Biochemist: The target is a helix-turn-helix conjugative transposon-like domain-containing protein from Paenibacillus.

Target sequence: METQIPSPVMSEAEFAEWLKQARQHDKDALLRLIRYFEPDIQYMCRFMIMPKEDAEQSLRLELIDLLKHAEV

Starting minibinder: SKRVEVRRLPRDERGNPRVRVEVRDESGRVLASLDISVRDERAAGRQIRRFLRENGIPVSEILFGLLLAPALVRAALAQQ

This is the structural model for those sequences.
Amino acid sequence: METQIPSPVMSEAEFAEWLKQARQHDKDALLRLIRYFEPDIQYMCRFMIMPKEDAEQSLRLELIDLLKHAEV
Amino acid sequence: SKRVEVRRLPRDERGNPRVRVEVRDESGRVLASLDISVRDERAAGRQIRRFLRENGIPVSEILFGLLLAPALVRAALAQQ
């Protein structure tokens, strides 16, 4: 089963710039990136056995950690 | 540009969850593929990250793959 949802429009260069700003503690950049991944989060919730609100919160927390810390 | 797809596979013969991570080009052609039997989510995540980096995947897609693969594994474990 195809698991990838089309991303919102954003170039690789735009994404990298927002990511840089988020890692420098820019809250607006962080929120922009969370919004960018929101369709993916909604899709992934379909695969988790827990209440939808709990799944969303868990995925958002994991995403924030990845945005701030993951080596890429 | 390249894209990442992650999907569940049938469990291995020991019952471990499996996932397939594919790197595809714009036409949908599979350029590289990794099948992982998942016993340890952290180890699987490191393996996926290395695979994606080696295949020149942009940062946004690496982050997507790192987020998606553990979610699929958790879902597979919970369903029995």
């Amino acid at each position: 089963m195809e698991t990838q949802i089309p991303s919102p429009v954003m170039s690789e260069a735009e994404f990298a710039e927002w990511l840089k700003q988020a890692r420098q503690h820019d809250k607006d950049a962080l929120l922009r990136l969370i919004r960018y991944f929101e369709p993916d989060i909604q899709y992934m919730c379909r695969f988790m056995i827990m209440p939808k609100e709990d799944a969303e919160q868990s995925l958002r927390l994991e995403l924030i950690d990845l945005l701030k810390h993951a080596e890429v | 540009s390249k894209r990442v797809e992650v999907r569940r596979l049938p469990r291995d013969e020991r019952g471990n969850p499996r996932v397939r991570v594919e790197v595809r080009d714009e036409s949908g052609r599979v350029l590289a593929s990794l099948d992982i039997s998942v016993r340890d989510e952290r180890a699987a995540g490191r393996q996926i990250r290395r695979f994606l980096r080696e295949n020149g995947i942009p940062v946004s897609e690496i982050l997507f793959g790192l987020l998606l693969a553990p979610a699929l594994v958790r879902a597979a474990l919970a369903q029995q």

Structural biologist: All structures and outcomes here are computed predictions, with no experimental measurements behind them.

Biochemist: What does Arg7Leu/Glu61Pro do to the starting binder?

Structural biologist: It is predicted to destabilize the complex, so the start remains our baseline. Neither version docks reliably, leaving no contacts to compare. Proline might disturb helix 2, but the strand 1 mutation could also matter.

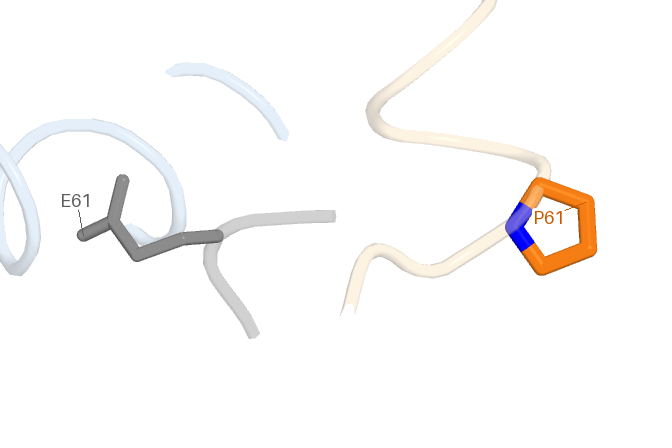
Glu61Pro, with the old binder overlaid on the new pose: old side chain gray, new orange, and target residues, blue elsewhere, too distant to appear. The close-ups each come from a single predicted structure, whose polar contacts are dashed; a bond that most other predictions lack is treated as absent in the text.

Biochemist: And Glu61Gln/Phe64His, both in helix 2?

Structural biologist: This too is predicted to destabilize the complex. It removes a charge and makes an aromatic side chain more polar, but without a dependable pose the cause is unclear.

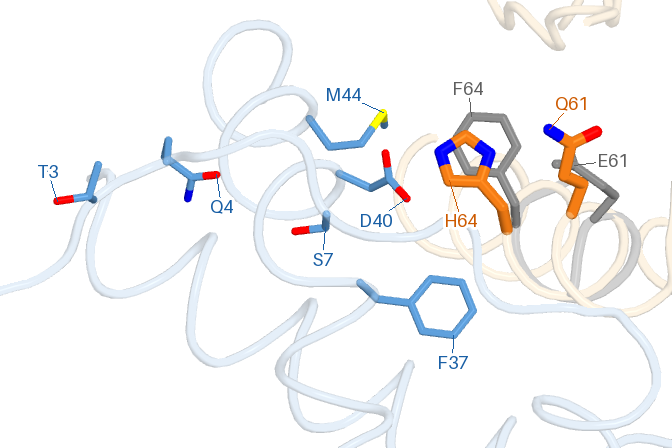
Glu61Gln/Phe64His with target residues including Phe37, Asp40 and Met44.

Biochemist: What about Arg49Tyr/Ser60Trp?

Structural biologist: The prediction is again a destabilized complex. Each helix gains a bulky aromatic residue, and the binder's placement stays too uncertain to interpret.

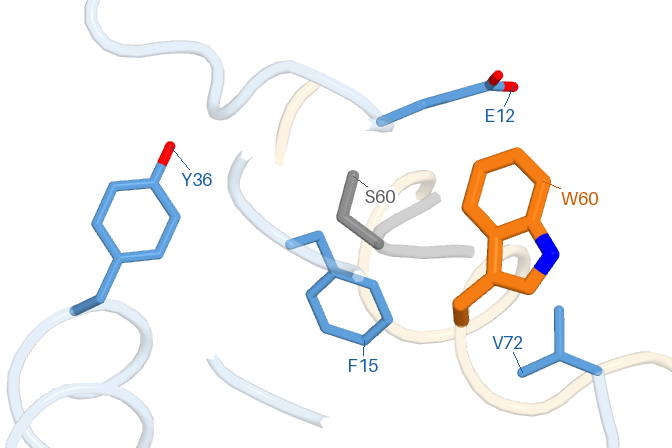
Ser60Trp with target Glu12, Phe15, Tyr36 and Val72.

Biochemist: How does Val19Ile/Leu72Met fare?

Structural biologist: It is predicted to stabilize the complex greatly and becomes the baseline. A well-defined pose emerges, with Met72 in helix 2 against target Phe47, while Ile19 in strand 2 makes no consistent target contact. Flexible, sulfur-containing methionine suits an aromatic neighbor, though this mutant cannot separate the two mutations.

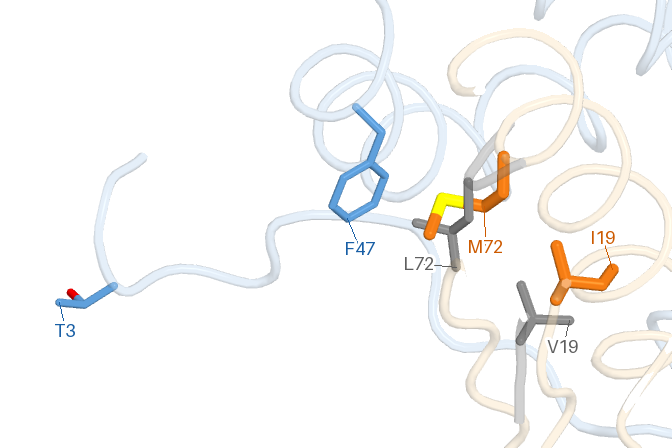
Val19Ile/Leu72Met with target Thr3 and Phe47.

Biochemist: From that baseline, what does Arg53Val/Leu67Met do?

Structural biologist: It is predicted to destabilize the complex severely, and the defined pose disappears. Binder Arg53 only grazes target Glu71 and Val72, whereas binder Leu67 nestles among target Met44, Glu62, Leu63 and Leu66. Methionine may fill that pocket poorly, or valine may weaken helix 1.

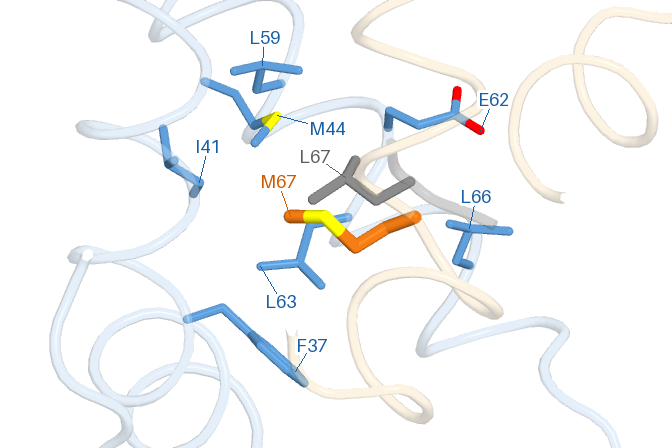
Leu67Met with target residues including Met44, Glu62, Leu63 and Leu66.

Biochemist: And Pro58Asn/Val59Glu, where a loop enters helix 2?

Structural biologist: Strong destabilization is predicted, with no reliable docking. In the baseline, Pro58 rests on target Glu12, and Val59 on target Phe15 and Val72. Glutamate would bring a negative charge to a greasy patch beside an acidic residue, a plausible penalty.

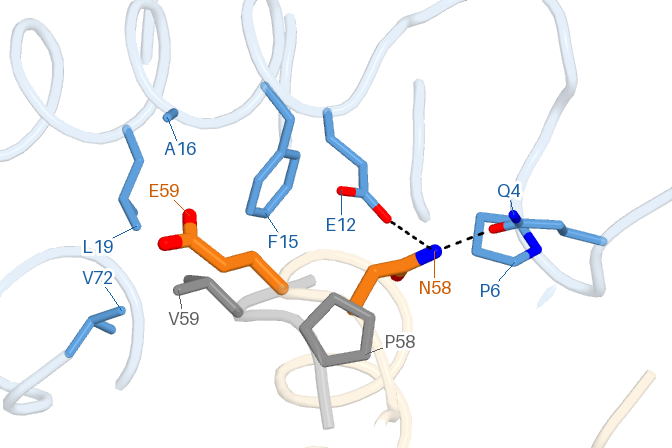
Pro58Asn/Val59Glu with target residues including Glu12, Phe15 and Val72.

Biochemist: What happens with Ser60Val/Leu63Ile?

Structural biologist: This mutant is predicted to destabilize the complex sharply, leaving its pose uncertain. Binder Ser60 hydrogen-bonds to target Glu12 and touches Phe15, while binder Leu63 meets target Phe15, Leu19 and Val72. Valine lacks the hydroxyl, and both replacements are beta-branched, which may suit this helix poorly.

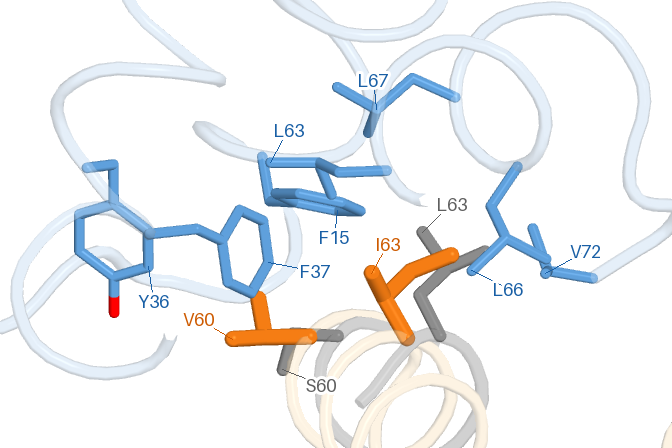
Ser60Val/Leu63Ile with target residues including Phe15, Phe37 and Val72.

Biochemist: How about Lys2Leu/Pro70His?

Structural biologist: The pair is predicted to stabilize the complex greatly, and both mutations join the baseline. Loop position 2 has no lasting target contact before or after. Pro70 has none either, but His70 hydrogen-bonds to target Ser58 and leans on Glu62, and binder Ala71 now reaches target Met48. Replacing proline may regularize helix 2 while adding a polar partner, although neither mutation is assessed alone.

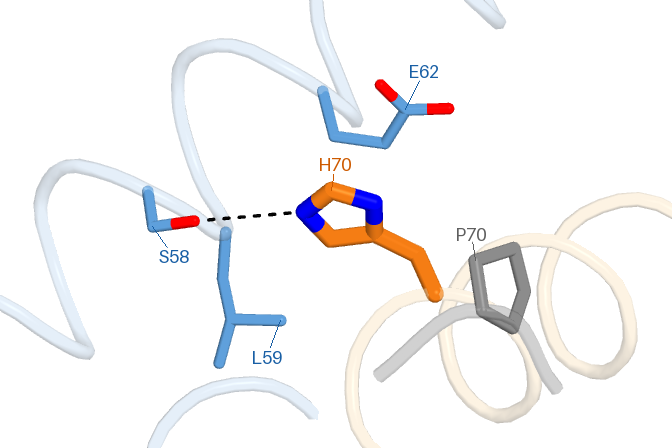
Pro70His with target Ser58, Leu59 and Glu62.

Biochemist: What does Leu63Val/Leu68Ala do?

Structural biologist: Predicted stability is about unchanged, so the baseline stays. Binder position 63 trades target Phe15, Leu19 and Val72 for Phe37, and Ala68 still touches target Met44 as leucine does. Smaller nonpolar residues apparently find adequate packing here.

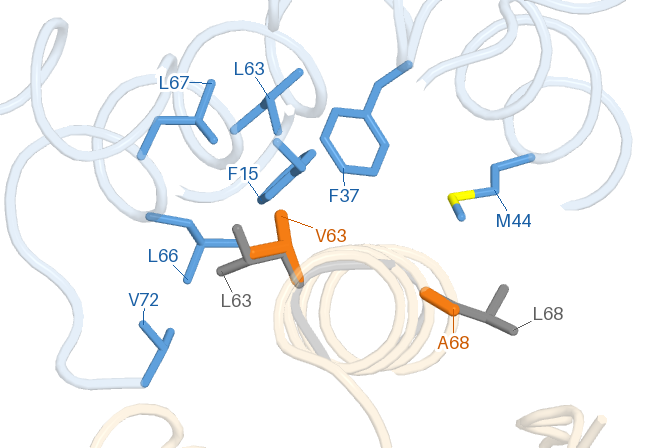
Leu63Val/Leu68Ala with target residues including Phe15, Phe37 and Met44.

Biochemist: And Pro58Ser/His70Ile?

Structural biologist: It is predicted to leave the complex about as stable and is not carried forward. Ser58 stays against target Glu12 and adds a hydrogen bond to it. Ile70 keeps contact with target Glu62 but loses the bond to target Ser58. Binder Arg74 gains a salt bridge to target Glu62, and binder Leu68 reaches target Phe47, while packing on target Leu59 and Met48 is lost. These gains and losses may cancel.

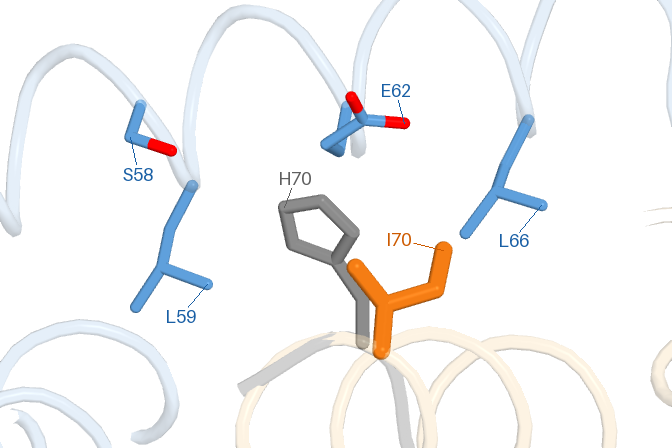
His70Ile with target Ser58, Leu59, Glu62 and Leu66.

Biochemist: What comes of Pro58Tyr/Leu67Ile?

Structural biologist: A large predicted destabilization, with no trustworthy pose. The baseline's Leu67 sits among target Met44, Leu59, Glu62, Leu63 and Leu66, where isoleucine's different branching may fit badly. Tyrosine could also crowd the spot where Pro58 meets target Glu12.

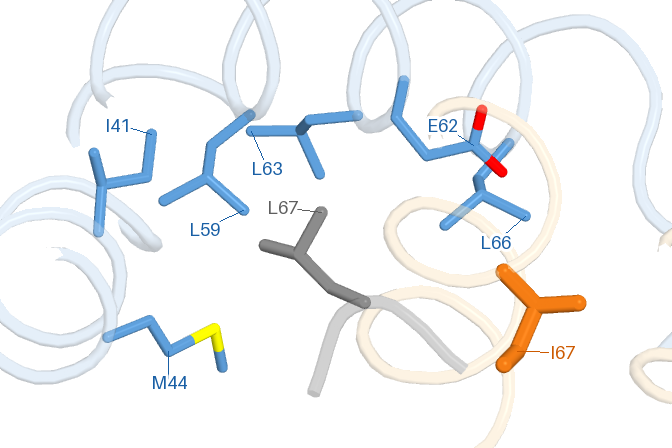
Leu67Ile overlaid on the baseline pose, with target residues including Met44, Leu59 and Leu63.

Biochemist: And Leu67Pro/Arg74Tyr?

Structural biologist: It is predicted to destabilize the complex heavily, and docking again becomes uncertain. Proline probably distorts helix 2 while giving up leucine's pocket contacts. Tyrosine replaces an arginine lying against target Met48, and its share of the loss is unknown.

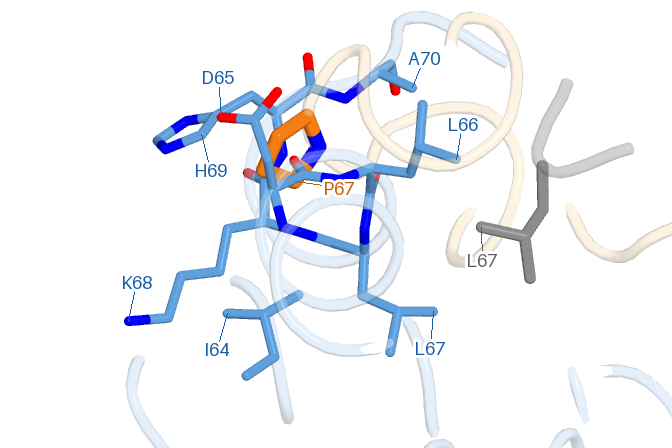
Leu67Pro overlaid on the baseline pose, with target residues Ile64 through Ala70.

Biochemist: How does Ile62Thr/Ala71Leu turn out?

Structural biologist: The complex is predicted to be strongly destabilized. Thr62 loses isoleucine's faint contact with target Val72, while Leu71 touches target Met44 and Met48 as alanine does. Binder Ser60 loses its backbone hydrogen bond to target Glu12, and binder Leu63 exchanges target Leu19 and Val72 for Leu66. Extra bulk at 71 might lever helix 2 out of position.

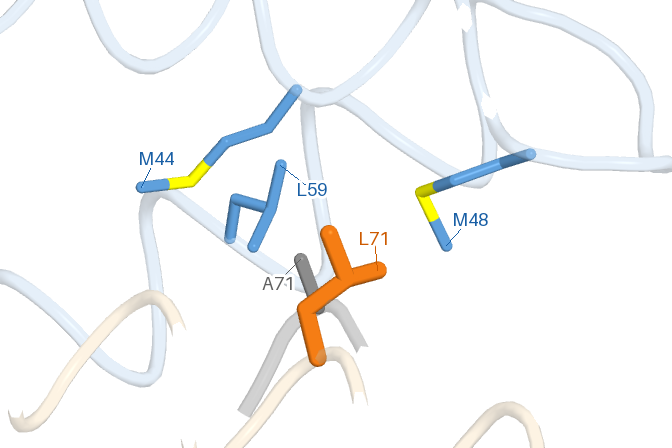
Ala71Leu with target Met44, Met48 and Leu59.

Biochemist: What about Leu68Lys/Ala71Gln?

Structural biologist: That is also predicted to destabilize the complex greatly. Both positions still touch target Met44, and 71 keeps Met48, but binder Leu67, Met72 and Arg74 lose target Leu63, Phe47 and Met48, respectively. New hydrogen bonds, from binder Arg53 to the target Val72 backbone and binder His70 to target Glu62, apparently cannot compensate. Long polar side chains probably suit this methionine patch poorly.

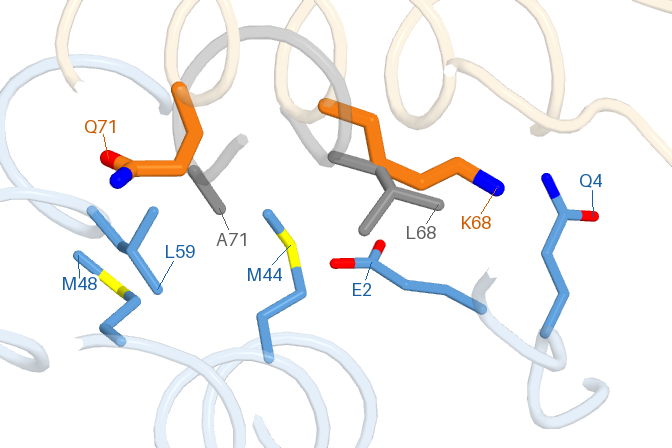
Leu68Lys/Ala71Gln with target residues including Met44, Met48 and Leu59.

Biochemist: And Arg8Pro/Ser60Pro?

Structural biologist: Little change in stability is predicted, and the baseline holds. Position 8 in strand 1 gives up a marginal contact with target Ile49. Pro60 stays on target Phe15 but loses serine's hydrogen bonds to Glu12. Binder Leu68 gains target Phe47, while binder Leu63 loses target Leu19. Proline may be tolerated at 60 because it sits in the helix's first turn.

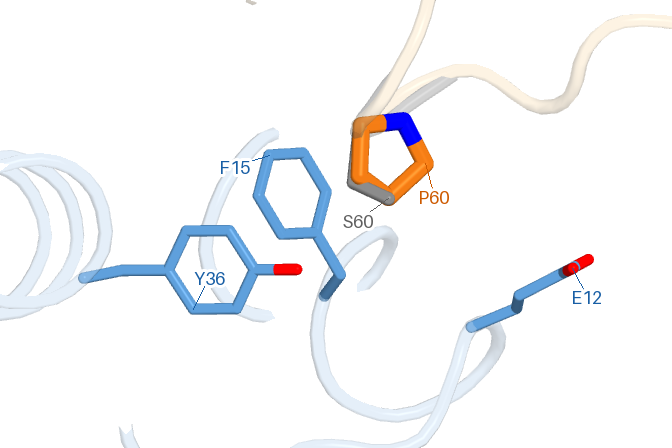
Ser60Pro with target Glu12, Phe15 and Tyr36.

Biochemist: What does Ile19Val/Ile62Val do?

Structural biologist: It is predicted to be roughly neutral, so neither mutation is kept. Position 19 still has no steady target contact, Val62 drops the light touch on target Val72, and binder Leu68 picks up target Phe47. Tolerance of the return to Val19 suggests that Leu72Met drives the gain from Val19Ile/Leu72Met.

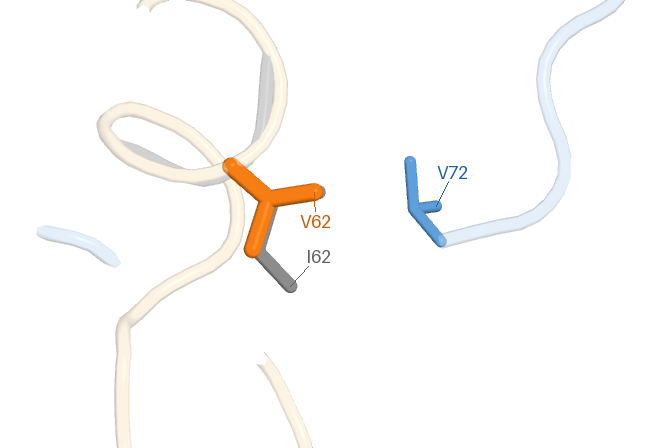
Ile62Val with target Val72.

Biochemist: Which design is best overall?

Structural biologist: The one carrying Lys2Leu/Val19Ile/Pro70His/Leu72Met, with a confidently modelled interface and a complex predicted to be far more stable than the starting one.

Final sequence: SLRVEVRRLPRDERGNPRIRVEVRDESGRVLASLDISVRDERAAGRQIRRFLRENGIPVSEILFGLLLAHAMVRAALAQQ

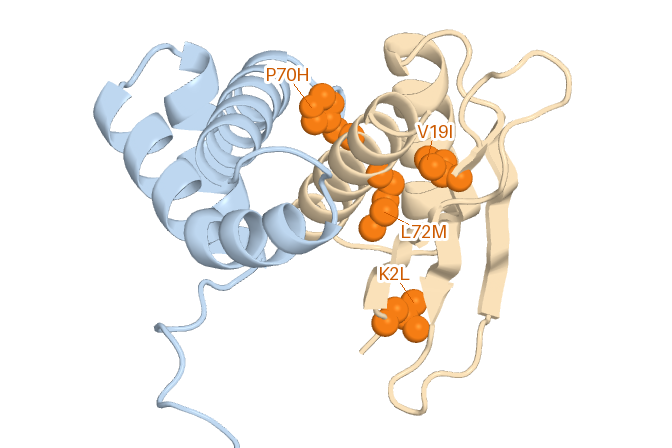
The final complex, with the target pale blue, the binder pale orange and side chains differing from the start as orange spheres.

Biochemist: So what does this target want from a binder?

Structural biologist: The predictions favor a largely nonpolar face on helix 2. Binder Val59 and Leu63 cover target Phe15 and Val72, binder Leu67 fills the central pocket, little Ala71 fits against target Met44 and Met48, and Met72 meets target Phe47. Binder Phe64 and Leu68 add packing on target Met44, and positions 63 and 68 can shrink together.

Polar contacts border that face: binder Arg49 bonds to the target Glu71 backbone, Ser60 to target Glu12, and His70 to target Ser58. The last two seem replaceable, since mutants containing Pro60 or Ile70 hold level.

The predictions disfavor replacing Leu67, enlarging Ala71, putting charge at 59 or 68, and proline in the middle of helix 2. Each warning is an inference from paired mutations.